The target is outer arm dynein light chain 1, from Trifolieae.

Target sequence: MSNIIGDLREKAKVRVTGTVTGGTDGSSRVQWYKSYLSTLDENNLAALSTSTAVAKAFRIPPGAIGCYIVAKFTPMSPDGRSGEPTFVISDRTIECREG

Starting minibinder: SRELDRIARNYKYVVYVNNDEKELDDVEYYLQVRGAIVTAVDAKRVPGYKPGKKPSRIIMPLKQQKDQLAAAEEIAAALAAQ

Predicted complex (target, then binder):
Amino acid sequence: MSNIIGDLREKAKVRVTGTVTGGTDGSSRVQWYKSYLSTLDENNLAALSTSTAVAKAFRIPPGAIGCYIVAKFTPMSPDGRSGEPTFVISDRTIECREG
Amino acid sequence: SRELDRIARNYKYVVYVNNDEKELDDVEYYLQVRGAIVTAVDAKRVPGYKPGKKPSRIIMPLKQQKDQLAAAEEIAAALAAQ
Repeated sequence: MSNIIGDLREKAKVRVTGTVTGGTDGSSRVQWYKSYLSTLDENNLAALSTSTAVAKAFRIPPGAIGCYIVAKFTPMSPDGRSGEPTFVISDRTIECREG
Repeated sequence: SRELDRIARNYKYVVYVNNDEKELDDVEYYLQVRGAIVTAVDAKRVPGYKPGKKPSRIIMPLKQQKDQLAAAEEIAAALAAQ
């Protein structure tokens, strides 16, 4: 199962945890989005990043403040087979960084 | 810097290539703060890369999003042309 870990705050780094074997060598991919909705709706996602290796942490930009963030995790086995993408949405909106 | 600000003002999508991991991360975020979608590419993984030469810093501003493989291929072609 994929989960978003890290502070849900501007400039903080977040990442997706993957416990499947395919996620250990950086083969799996993650892409980050923002959503104005508290529920997952693929039609309401705006990309914040390109697709990257799962090990690459994502630093939340200010454009995400007030939005939920969504991670699209695509598992990849070492032999190049991809699994079904999964989406996980944060449980609250991104806060601004305190002064 | 001034170059990065100009790029972020004019282009939504940017491919940034650097062989320094910390600078790669810092520049990626700098551009993301300014609204860009950044494809950050480690220069050491670009076909045709030759270590020990001048710093490998390439910025390729794009009007349309490209995946990392397409960006690496374009950068490899640019490096080979040098």

Every structure and binding effect here is computed rather than measured.

## Variant 1

Should E28Q+Y29H+K66E be made, recognition of the target is predicted to deteriorate. In the starting binder, E28 forms a salt bridge with target K56, while Y29 rests against target K11, R59, I60 and P61 and hydrogen-bonds to the I60 backbone. The variant cannot be placed reliably, but losing the charge and shrinking the ring are plausible causes. The starting design remains the current lead.

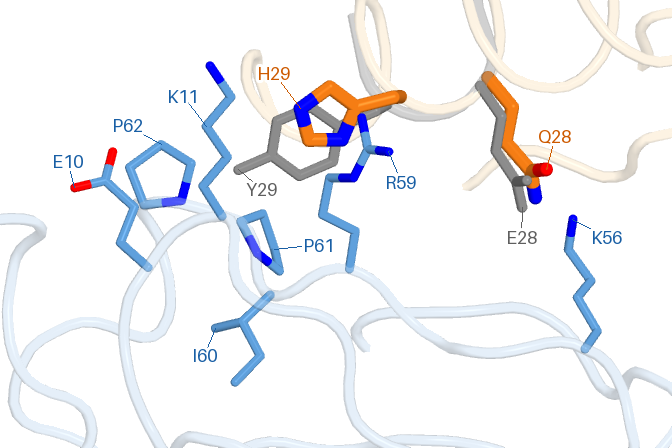
Y29H and E28Q on the earlier pose, with old side chains gray, new ones orange, and target residues including K56, R59 and I60 blue. Only one of the repeated predictions is pictured each time, with dashes for its possible hydrogen bonds; the text counts only contacts that most of the models share.

## Variant 2

Following E28Y+I37Y, the binder is expected to bind more weakly. Its salt bridge to target K56 is again forfeited, and a bulky ring replaces I37, a strand residue lying against target A47, L48 and S49. No dependable complex emerges to show which matters more.

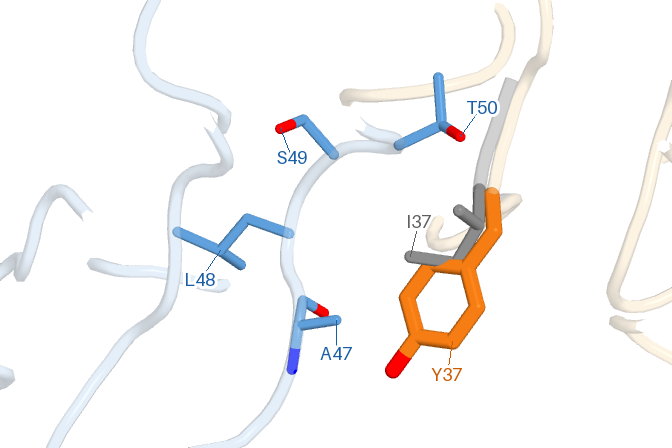
I37Y overlaid on the earlier pose, beside target A47, L48, S49 and T50.

## Variant 3

One would expect Y29R+I37T+V41F to bind less tightly than the current lead. Binder V41 has no persistent contact, whereas Y29 and I37 both sit at the interface. The new arrangement is uncertain, though arginine at position 29 would bring positive charge close to target K11 and R59.

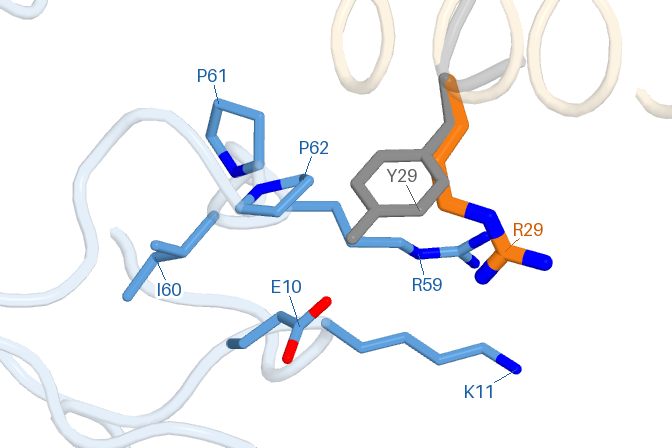
Y29R on the earlier pose, with target K11, R59, I60 and P61.

## Variant 4

The binder is modified through P55V+K63P+Q64N+Q68L, and its predicted affinity falls. Leucine cannot make the hydrogen bond from binder Q68, in helix 3, to target R29. The other substitutions lie in loops without lasting target contacts, where removing or adding proline could alter the backbone. The binding geometry is unresolved.

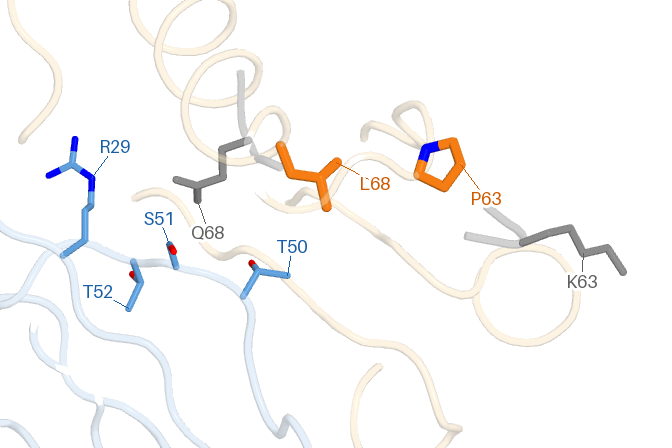
Q68L and K63P with target R29, T50, S51 and T52.

## Variant 5

According to the prediction, Y16F+Q32K+V33K+Q68A makes the binder worse at holding the target. In binder helix 2, Q32 grazes target L48, F58, R59 and P61, and V33 leans on target P62. Lysines may suit this partly nonpolar, partly positive patch poorly. Q68A also removes the bond to target R29, and without a trustworthy placement the cause stays open.

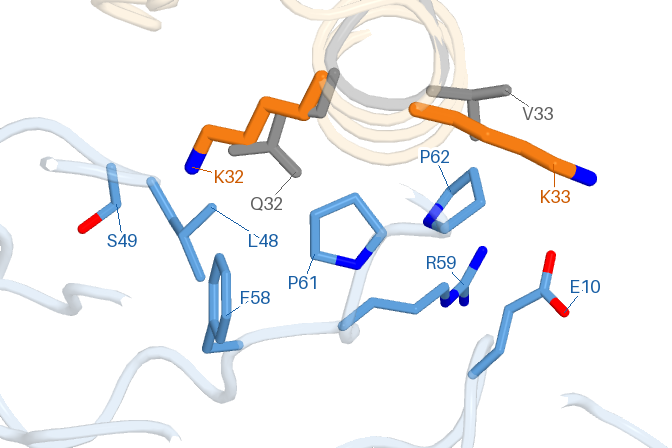
Q32K and V33K on the earlier pose, near target L48, R59, P61 and P62.

## Variant 6

Should I37T+I58F be introduced, modelled recognition will worsen. Threonine offers less nonpolar surface to target A47, L48 and S49. Binder I58, in strand 3, has no regular target contact, so phenylalanine there might act through the binder's own fold. No reliable complex is available to check either idea.

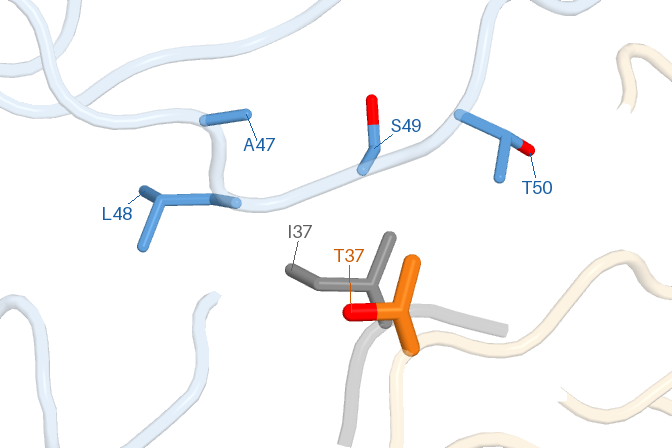
I37T beside target A47, L48, S49 and T50.

## Variant 7

Following D26S+E28Q+Y29L+Q65Y, predicted binding is weaker. Binder D26 and Q65 only brush the target, so the likelier costs are the charge that E28 presents to target K56 and the ring and hydroxyl of Y29. This is inferred from the old contacts, as the variant finds no convincing fit.

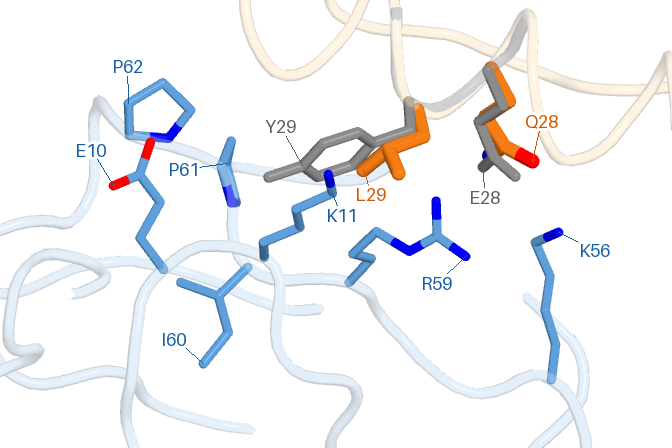
Y29L and E28Q on the earlier pose, with target K11, K56, R59 and I60.

## Variant 8

One would expect N19D+Q32N+R45S, compared with the current lead, to bind far more tightly. Where binder Q32 made only glancing contacts, the shorter N32 hydrogen-bonds to the backbone of target L48 and sits against target P61. In the binder's loops, D19 stays clear of the target and S45 skims target G26, T52 and A53.

The binder also shifts. Its L24 now meets target K56, D26 pairs with target R59, and E28 hydrogen-bonds to target S49, while Y29 gives up its bond to target I60. N32 is a plausible driver, but is not tested alone. All three substitutions carry forward as the current lead.

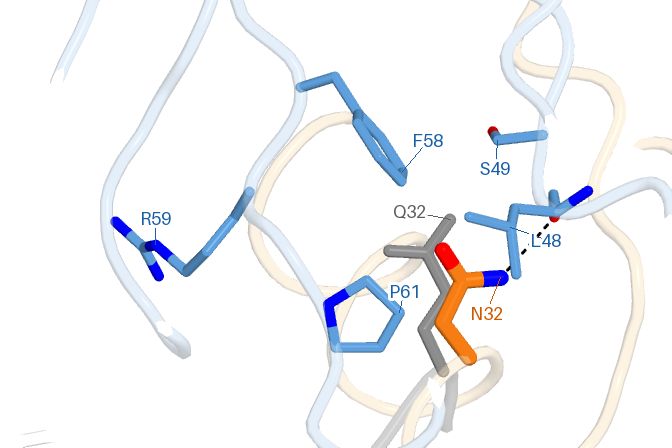
Q32N among target L48, S49, F58, R59 and P61.

## Variant 9

With D25A+D26S+Q65D as the modification, computed affinity falls steeply. In the current lead, D25 forms salt bridges with target K13, K56 and R59, and D26 with target R59; Q65 merely brushes target A47. The variant has no credible placement, probably because helix 2 loses acids that complement this basic patch.

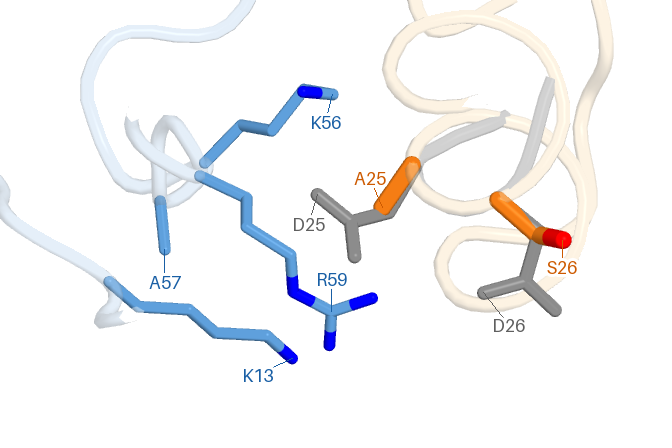
D25A and D26S on the earlier pose, with target K13, K56 and R59.

## Variant 10

According to the prediction, V33S+Q68A+A71I+A78R makes the binder better at holding the target. Binder S33 keeps valine's contact with target P62, and E28 gains packing against target F58. Binder Q68 has already lost its bond to target R29, so alanine probably costs little now. Binder I71 and R78 make no sustained contact. These small differences do not clearly explain the gain, but the whole set joins the current lead.

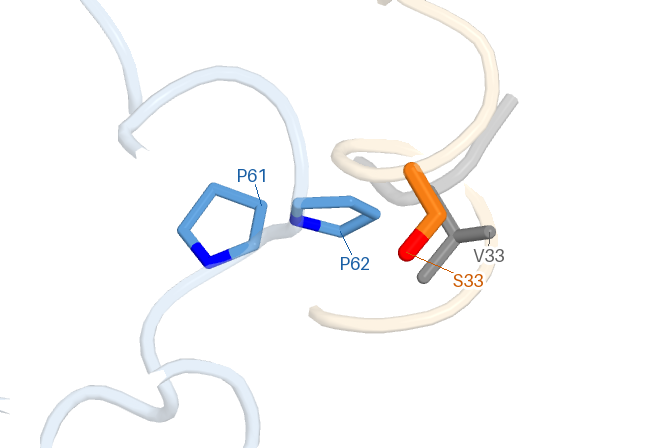
V33S beside target P61 and P62.

## Variant 11

Should V38N+D42G be made, recognition is predicted to deteriorate sharply. The backbone of binder V38 hydrogen-bonds to target S49 and to the backbones of target L48 and T50, pairing strand with strand. Binder D42 lightly touches target T52 and A53. Asparagine and glycine are poor strand formers and may unsettle that pairing, although the variant's geometry is too uncertain to tell.

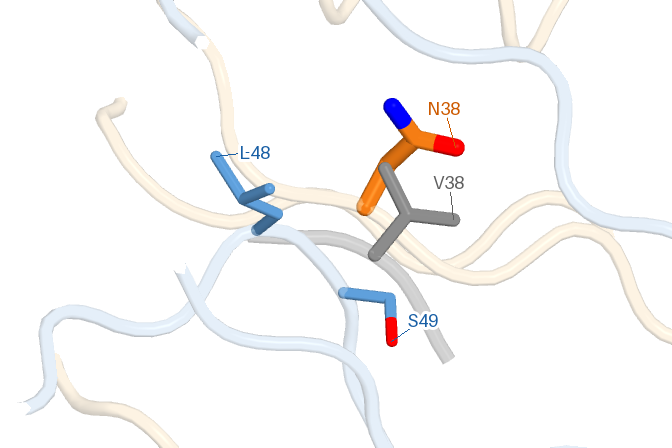
V38N next to target L48 and S49.

## Variant 12

Following N32Q+S33N+V38A, the binder is expected to bind much more weakly. The substitutions lengthen the amide that reaches target L48, enlarge the residue against target P62, and remove a strand-favoring valine. Any could contribute, and no well-defined complex separates them.

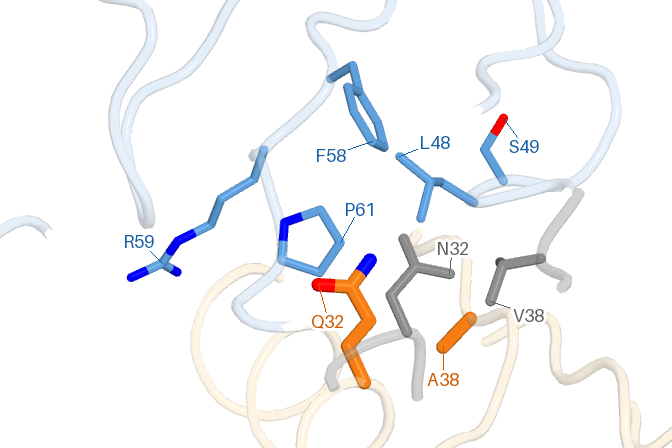
N32Q and V38A with target L48, S49, F58 and P61.

## Variant 13

One would expect M60K+A76I to bind more tightly than the current lead. In binder helix 3, I76 reaches target T52, which alanine did not, and E73 gains a salt bridge to target R29. Binder position 60 has no stable target contact before or after, so the larger nonpolar side chain at 76 is the likelier contributor. Both substitutions are kept.

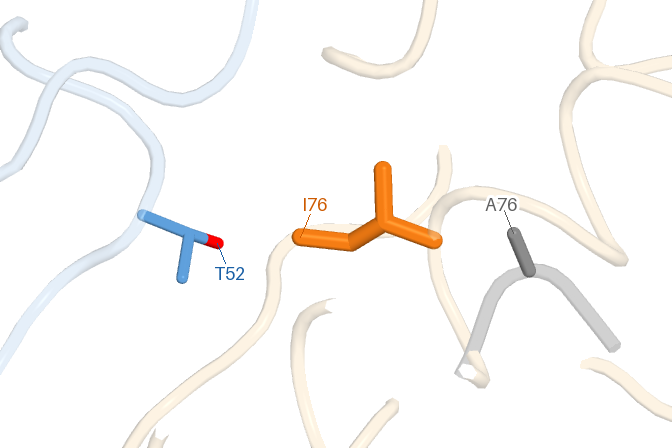
A76I beside target T52, with the old binder laid onto the new pose.

## Variant 14

The binder is altered through E28I+Q65E, and its modelled affinity drops a long way. Binder E28 pairs with target K56, hydrogen-bonds to target S49 and lies against target F58; isoleucine retains only a faint touch on S49. Binder L24, D25 and A40 also lose their contacts with target K56, suggesting that the glutamate helps position this lysine. Q65E gives up a marginal contact with target A47, and a new bond from binder S45 to the target A53 backbone does not compensate.

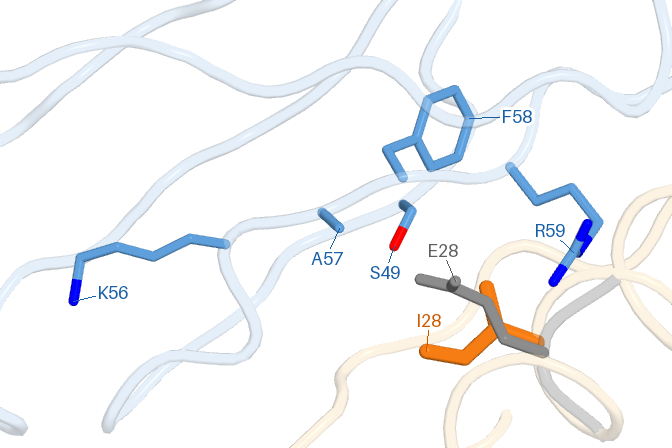
E28I with target S49, K56 and F58.

## Variant 15

According to the prediction, E23N+A36V improves the binder's hold on the target. Binder position 23 remains out of steady contact, and V36 just grazes target L48, as alanine did. Binder E28 adds packing against target S49. Valine may stabilize strand 2, but the direct contacts explain little. Both substitutions pass into the current lead.

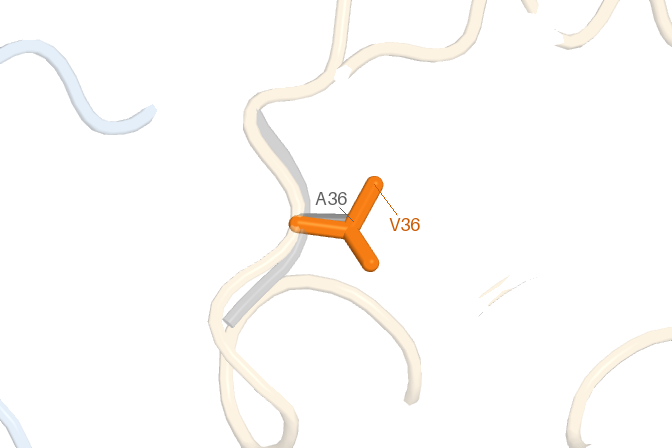
A36V, with no target residue near enough to draw.

## Variant 16

Should D25S+N32Q be made, predicted recognition will suffer greatly. Serine loses the salt bridges from binder D25 to target K13 and K56. Binder Q32 keeps asparagine's contacts and adds a hydrogen bond to target S49, yet E28 stops packing against that serine and V38 loses its backbone bond to target L48. Besides the lost charge, the longer amide may be disturbing the strand pairing.

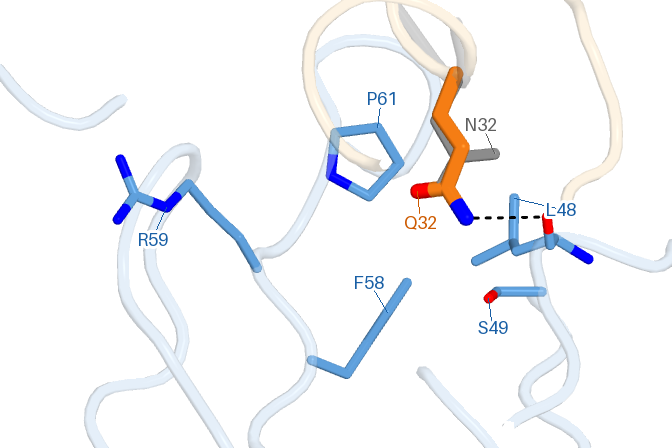
N32Q among target L48, S49, F58 and P61.

## Variant 17

Following D25K+E28R+V41L, computed binding is far weaker. Acids that paired with target K13 and K56 become bases, so repulsion is the likely cause, although no reliable complex shows it. Binder V41 has only a slight contact with target T52 to lose.

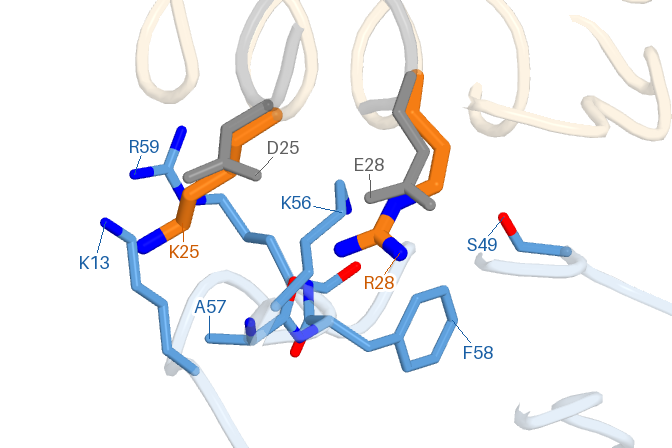
E28R and D25K on the earlier pose, with target K13, S49, K56 and R59.

## What the target wants

The best design is variant 15, predicted to bind far better than the start and modelled with a confident interface. It carries N19D+E23N+Q32N+V33S+A36V+R45S+M60K+Q68A+A71I+A76I+A78R.

Final sequence: SRELDRIARNYKYVVYVNDDEKNLDDVEYYLNSRGVIVTAVDAKSVPGYKPGKKPSRIIKPLKQQKDALAIAEEIIARLAAQ

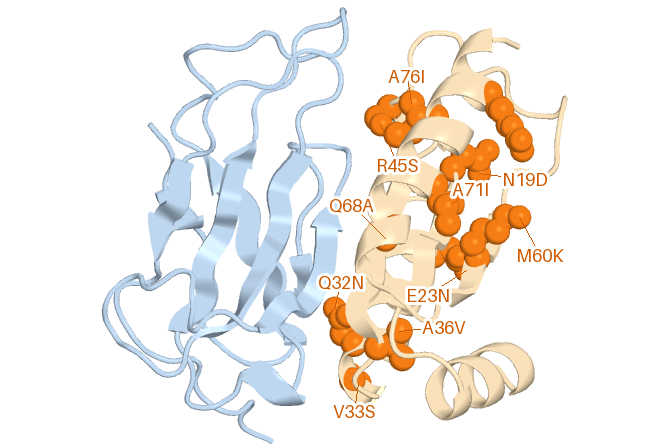
The final complex, with the target pale blue, the binder pale orange, and side chains that differ from the start as orange spheres.

The predictions favor an acidic face on binder helix 2, with D25 pairing with target K13 and K56, and E28 engaging target K56, S49 and F58. On the same helix, L24 supplies nonpolar contact with target K56, and Y29 covers target K11 and R59 through P62 while hydrogen-bonding to target E10. A short amide at binder position 32 suits the target L48 backbone, and a small residue at 33 fits against target P62.

They also favor strand-forming residues in binder strand 2. Its V38 and A40 pair through their backbones with target L48, T50 and T52, while its branched I37 and T39 rest on target A47 and T50. Binder helix 3 extends the interface, with nonpolar L69 and acidic E73 at target R29 and nonpolar I76 at target T52.

Variants fare worse in prediction when they neutralize or reverse the binder's charges at 25 and 28, replace Y29 or I37, lengthen N32, or exchange V38 for a weaker strand former. Because every variant combines substitutions, each of these preferences remains an inference.